# Reading a nanobody's interface with a Leptospira lipoprotein

A phenylalanine sits in an acidic loop near the end of our target, a lipoprotein from Leptospira (possibly one domain of it). That loop and the neighboring helices form the site our nanobody faces.

Target sequence: MEKIYVYSSESLEEYPYSNLSSIELEVELFNRDKSEEKKKKIHQGIAFPPEGFKFECGALKELSLSEKADRGLTSVPENMKIEEETLVPKTELELLQCGFLTISAYKEKKIQKIKTKFDEAMDQILSKYPKTEPLSWPILAPQAKRWIYASAEEKESLKSEFISLISESKSQNDEDITELASSILIKSNAYESFSGVCKKLKREMILQIENNTKTNVNVLYNELEAIVIDFPSFEGDNNG

Starting nanobody: EVQLVESGGGLVQAGGSLRLSCVASGITLSNRLMAWYRQPPGNERDWVATIYRSYYVLADSVKGRFTVSRDNAKNTLYLQMNSLEPEDTATYYCWDFAYEIWGQGTLVTVSS

This is the structural model for those sequences.
Amino acid sequence: MEKIYVYSSESLEEYPYSNLSSIELEVELFNRDKSEEKKKKIHQGIAFPPEGFKFECGALKELSLSEKADRGLTSVPENMKIEEETLVPKTELELLQCGFLTISAYKEKKIQKIKTKFDEAMDQILSKYPKTEPLSWPILAPQAKRWIYASAEEKESLKSEFISLISESKSQNDEDITELASSILIKSNAYESFSGVCKKLKREMILQIENNTKTNVNVLYNELEAIVIDFPSFEGDNNG
Amino acid sequence: EVQLVESGGGLVQAGGSLRLSCVASGITLSNRLMAWYRQPPGNERDWVATIYRSYYVLADSVKGRFTVSRDNAKNTLYLQMNSLEPEDTATYYCWDFAYEIWGQGTLVTVSS
């Protein structure tokens, strides 16, 4: 059921396909003395205008992306939208509003961001020390504390018990061992207090997310986006 | 140059209260990780508290008795010490984690 459509700015006519040769000749003869805008054109097909086109002012024009989507001629993924005749991703709030992103998935994504920022903060303090030094502090810090509070007589006995502490001292003099013990305590306490602050911040942020039971997506989004995901920096401050 | 200056120490009877101050110059305290340490007579420095913004953690020995705060407008860190005990006798220092600097310290003596 193909037909021949002959069109111009002034006319649109259809003919049976069997007439093609005669119509082609007639159009050629007609066009010899016409300006481009008045020339007749031929389209062979099942329908006019063809799918994906519109007929305006004597010409076939391709439909815009929005027009194709409205007519069901192209699909728009649920995570995308049309903006200025291009496909662009929906925002996170838009994904929540349309249900493509569940509240549970959004919460988990925020929790993972918190955990990642926490790990970065912990890596920062660990980078201040030789890779294995902080690993020794669970053993050395208790030894250092007992050394500091020990009497001179007790210190002589502790030299045989605290093999690791003594072997890391620059000498076997009580003053050198005390200097090392003090350094270990300062460093390990700095690490533990930094870690404690970061762990408490992490826990409180995660609890704010987990304890938010709002079902209104806009309210939930605004409340969770207000949580400042930030951990202390151990380096000199670039923000002043 | 970065400086930390502690003040507010003194003699107090057991059960009393003191508020220590740490004034910073050369740095802005608002987003800095800061700490309080103390050094009892004849002993080494012990950690007391760490603060970041409005959030702080305390050593077990002072939980429930001490609090930490900051006044960003005055660029000052505070240690509020309540229910003081003789074992709280020490020189108290503030400390900046990033620059690793100490203040001069302020002496707190708690008498029975």

Every structure and binding outcome here comes from computation rather than experiment. Numbering runs sequentially along each chain, not by an antibody scheme. Each variant is compared with the parent sequence, the best design so far.

## E100->R

Binder E100, in CDR3, forms a salt bridge with target K128. Does E100->R tend to improve or spoil binding?

Result: It is predicted to do neither, so E100 stays. Arginine forms a salt bridge with target E235 but lies near the like charge of K128. The attraction and repulsion may cancel.

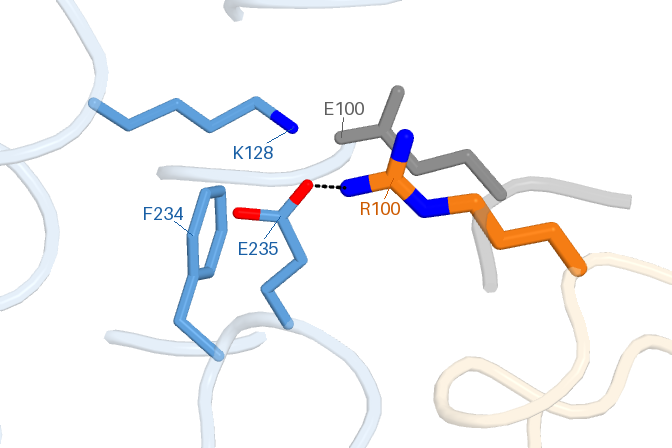
E100->R, with the old side chain gray, the new one orange, and target K128, F234 and E235 blue. Throughout, dashed lines are the polar contacts of just the one model drawn; only those that persist from model to model count as bonds in the text.

## Y52->Q

Binder Y52, in CDR2, rests against target L201, F231 and P232 and hydrogen-bonds to D230. Would dropping Y52->Q mean missing a better binder?

Result: No, predicted binding declines, and we drop it. The variant cannot be placed reliably, but a polar amide plausibly suits this mostly nonpolar patch poorly.

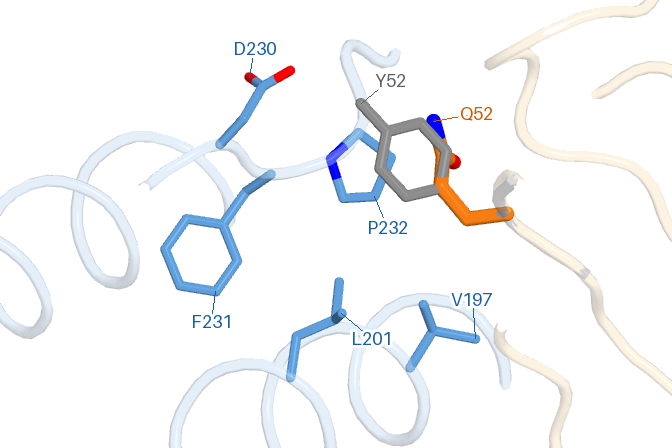
Y52->Q laid onto the parent's pose, with target V197, L201, D230, F231 and P232.

## Y56->E

Binder Y56, in CDR2, only grazes target K200. Which binds more strongly, Y56->E or the parent sequence?

Result: Neither; they look equivalent in the prediction, and Y56 stays. The glutamate's backbone hydrogen-bonds to K200, but no salt bridge appears, which may be why the charge adds nothing.

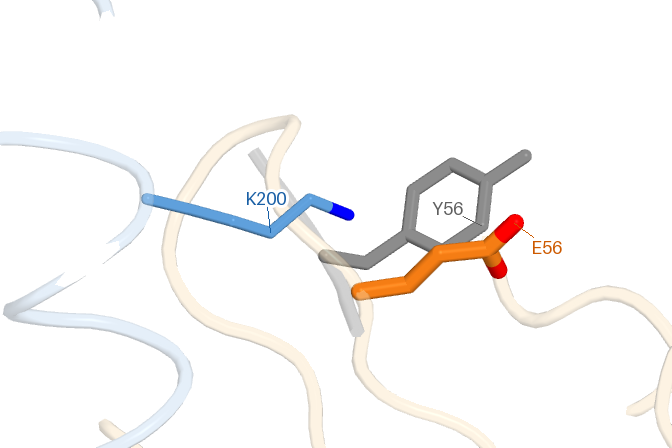
Y56->E beside target K200.

## L33->M

Binder L33, in CDR1, lies against target F194, V197 and P232. How does binding shift, if at all, with L33->M?

Result: Predicted binding shifts upward, and M33 joins the parent sequence. Methionine touches the same residues, while binder Y37 gains a hydrogen bond to the backbone of target I186 and binder F97 meets target I125. A flexible, unbranched side chain may let the surfaces settle together more closely.

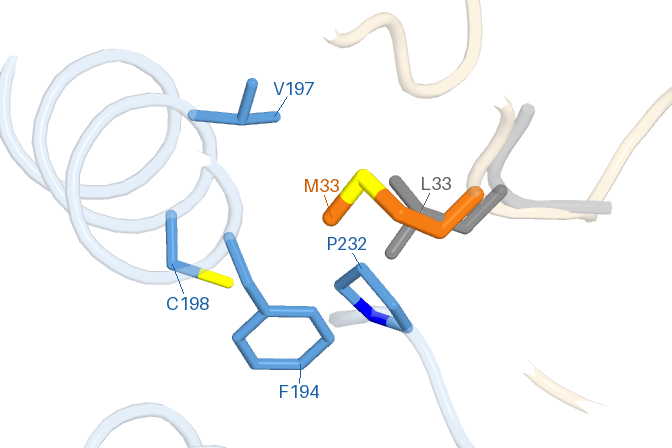
L33->M among target F194, V197, C198 and P232.

## T50->R

Binder T50, in CDR2, touches target S193 and hydrogen-bonds to it. Does the T50->R variant bind more tightly or more loosely than the parent sequence?

Result: Far more loosely, by prediction, so T50 stays. No dependable pose emerges. Arginine is probably too long for a place where threonine sits close against a helix.

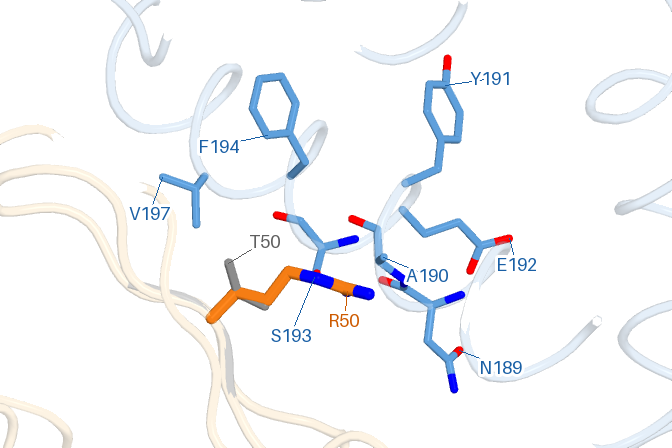
T50->R laid onto the parent's pose, with target residues including N189, S193 and V197.

## Y55->T

Binder Y55, in CDR2, leans on target L201 and E204. Can you tell whether Y55->T improves or spoils binding?

Result: It improves predicted binding, and T55 is carried forward. Threonine contacts target K200 and L201. Binder Y52 gains packing and a hydrogen bond with target D230, though binder F97 loses target I125. The smaller side chain may let CDR2 seat better.

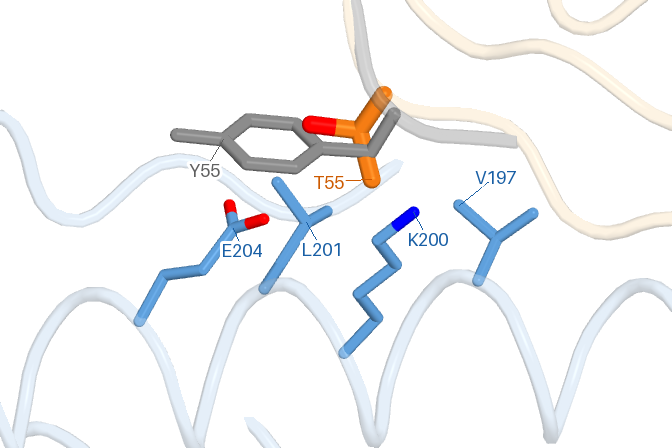
Y55->T with target V197, K200, L201 and E204.

## Y99->F

Binder Y99, in CDR3, hydrogen-bonds to target N239. If we pass over Y99->F, do we miss a better binder?

Result: No, it is predicted to bind about the same, and Y99 stays. Without the hydroxyl, the ring has no lasting target contact, and binder Y52 stops packing against target D230. The bond to N239 seems to contribute little.

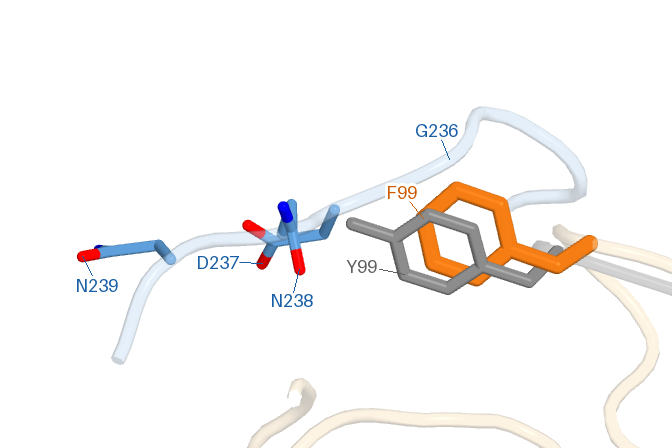
Y99->F with target G236, D237, N238 and N239.

## Y52->L

Binder Y52 now contacts target L201, D230, F231 and P232, with a hydrogen bond to D230. Rank Y52->L against the parent sequence: which binds more strongly?

Result: The parent sequence, by a wide predicted margin, so it stands. The variant has no trustworthy pose. Leucine is hydrophobic, so that property alone apparently does not satisfy this patch.

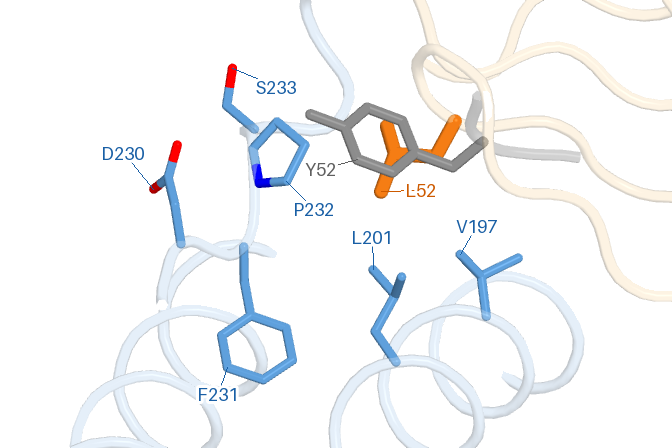
Y52->L with target V197, L201, D230, F231, P232 and S233.

## N31->Y

Binder N31, in CDR1, has no consistent contact with the target. Does N31->Y shift binding, and which way?

Result: Computed binding doesn't shift, and N31 stays. Tyrosine finds no stable partner either, so its extra surface presumably goes unused.

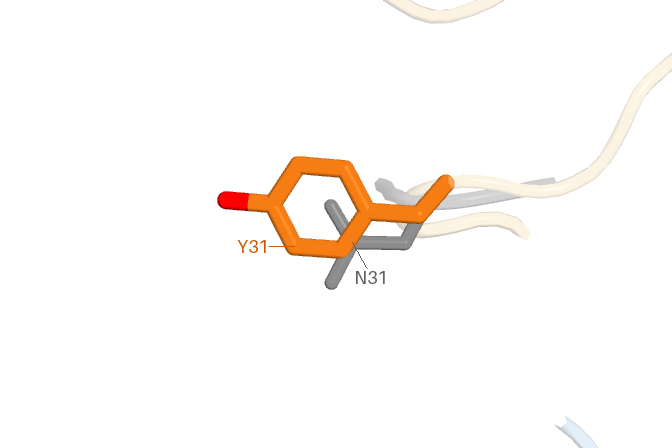
N31->Y, with no target residue near enough to draw.

## Y52->D

Binder Y52 lies against target L201, F231 and P232, as well as its hydrogen-bond partner D230. Does the Y52->D variant hold the target more tightly or more loosely?

Result: Much more loosely in the prediction, and we discard it. No reliable pose is found. A carboxylate would probably be costly to bury against nonpolar residues, and target D230 could repel it.

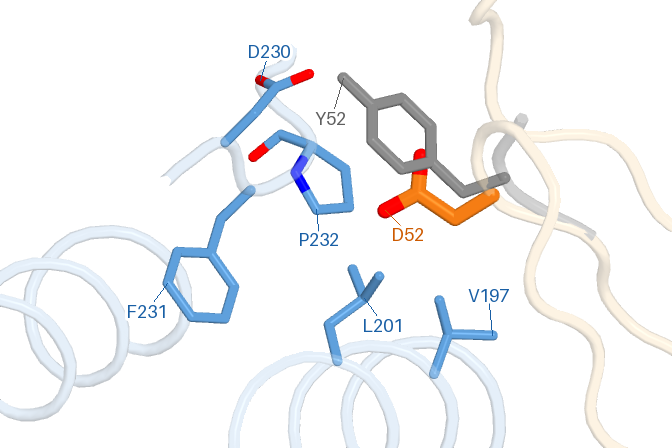
Y52->D laid onto the parent's pose, with target V197, L201, D230, F231 and P232.

## Y99->L

Binder Y99 hydrogen-bonds to target N239, and Y99->L removes both hydroxyl and ring. Does this replacement improve binding or spoil it?

Result: Neither, as modelled, so Y99 remains. Leucine makes no persistent contact. Together with the phenylalanine variant, this suggests that position 99 carries little of the interface.

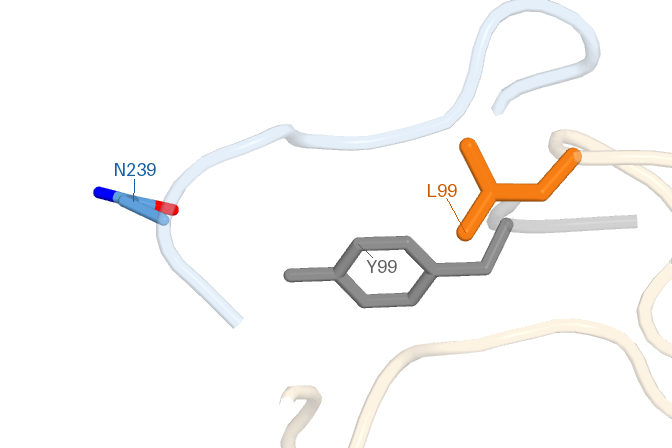
Y99->L near target N239.

## Y52->V

Binder Y52 still touches target L201, F231 and P232 and bonds to D230. Would leaving out Y52->V cost us a better binder?

Result: Yes, it is predicted to bind better, and V52 enters the parent sequence. The pose shifts, and valine nestles against target F194, V197 and P232. Binder N31 gains a hydrogen bond to target D237, while binder R32 contacts target E235 and bonds to its backbone. In exchange, binder M33 leaves target V197 and P232, and binder E44 loses its bond to target S182.

Why valine, when glutamine, leucine and aspartate all fall short? It is nonpolar, shorter than leucine and branched next to the backbone. That shape may permit a new seating that engages CDR1 with the acidic loop.

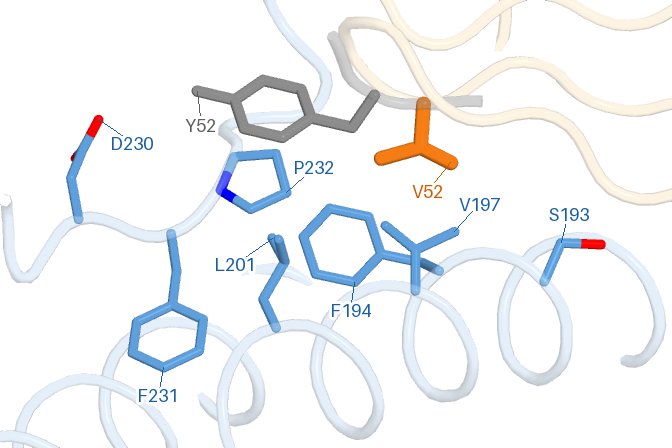
Y52->V with target residues including F194, V197, L201, D230 and P232.

## S30->R

Binder S30, in CDR1, hydrogen-bonds to target D237 both through its side chain and backbone to backbone. Which is the stronger binder, S30->R or the parent sequence?

Result: Neither; their predicted binding is equivalent, and S30 stays. Arginine keeps the backbone bond, rests against D237 and forms a salt bridge with it, while the backbone of binder T28 bonds to target N238. These gains may merely offset the loss of serine's side-chain bond.

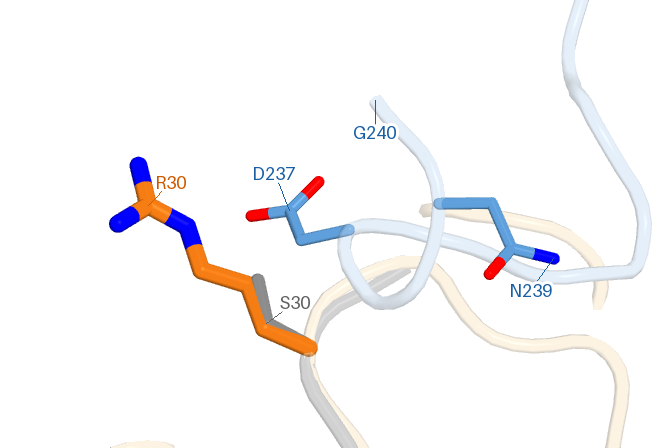
S30->R with target D237, N239 and G240.

## S54->E

Binder S54, in CDR2, has no regular partner on the target. How does binding move, if at all, with S54->E?

Result: Predicted binding holds level, so S54 remains. Glutamate also makes no sustained contact, and its charge is probably too distant to matter.

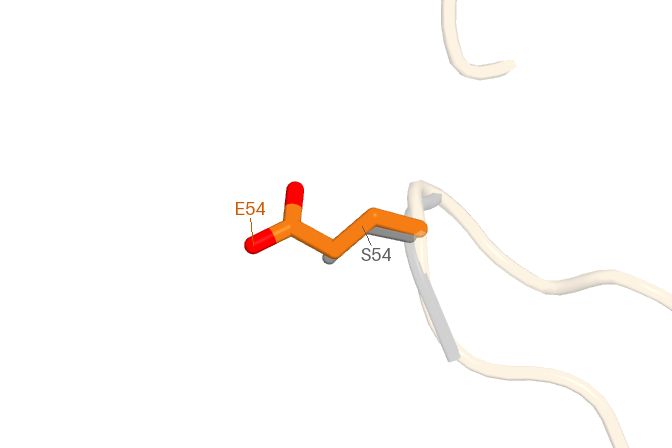
S54->E, with no target residue within drawing range.

## S30->Y

Binder S30 holds target D237 through backbone and side-chain hydrogen bonds. Is binding tighter or looser with S30->Y?

Result: Looser, by prediction, and we keep S30. Tyrosine lies along target D237, N238 and N239 but makes neither bond. Binder R53 gains a salt bridge to target D237, while binder W95 loses target A190. Since arginine keeps the backbone bond and is tolerated, losing that bond is a likely cause.

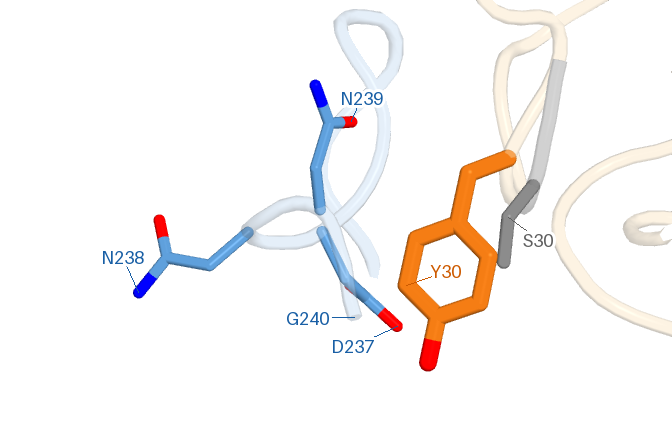
S30->Y with target D237, N238, N239 and G240.

## M33->N

Binder M33 now sits against target A190, F194 and F234, and bonds backbone to backbone with F234. Does M33->N tend to improve or spoil binding?

Result: It badly spoils predicted binding, so M33 stays. Asparagine hydrogen-bonds to the backbone of target S233 and F234, and the pose shifts. Binder R32 loses target E235, and binder N31 trades its bond to target D237 for one between backbones. Binder Y37 and E44 gain bonds to target I186 and S182, respectively. The new polar contacts apparently cannot repay the lost hydrophobic packing.

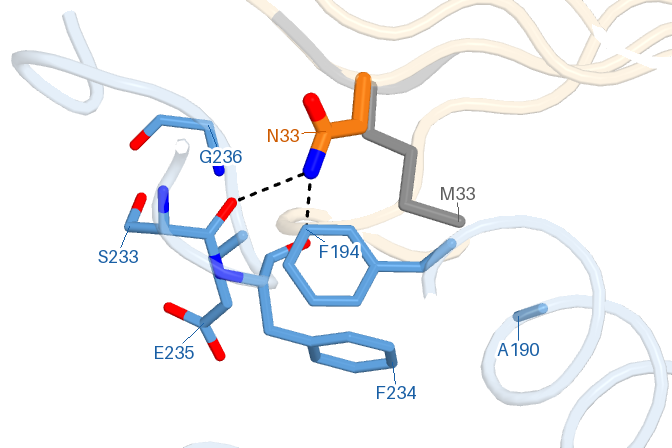
M33->N with target A190, F194, S233, F234, E235 and G236.

## L33->M, Y52->V and Y55->T together

The best design carries these three replacements and is predicted to bind far better than the starting nanobody.

Final sequence: EVQLVESGGGLVQAGGSLRLSCVASGITLSNRMMAWYRQPPGNERDWVATIVRSTYVLADSVKGRFTVSRDNAKNTLYLQMNSLEPEDTATYYCWDFAYEIWGQGTLVTVSS

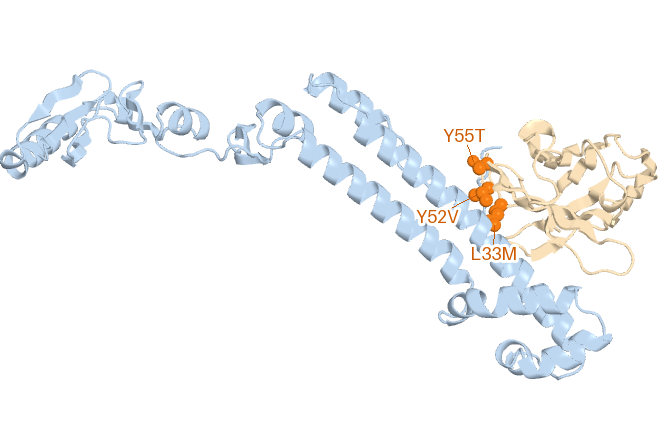
The whole final complex, with the target pale blue, the binder pale orange, and the changed side chains M33, V52 and T55 as orange spheres.

So what does this target want? The predictions favor well-fitted nonpolar side chains around target F194: methionine at binder position 33, reaching target F234, and compact valine at 52, reaching target V197 and P232. Along the helix they favor threonine over arginine at binder position 50, and over tyrosine at 55. At binder position 30, they accept serine or arginine, both of which preserve the backbone bond to target D237.

Around this core, binder Y37, W95 and W102 cover target I186, binder F97 meets target A190 and F234, and binder R53 pairs with target D230, though no variant tests their importance. The replacements tried at binder positions 31, 54, 56, 99 and 100 make little predicted difference.

The predictions warn against asparagine at 33, arginine at 50, tyrosine at 30, and glutamine, aspartate or leucine at 52, where shape appears to matter as much as hydrophobicity.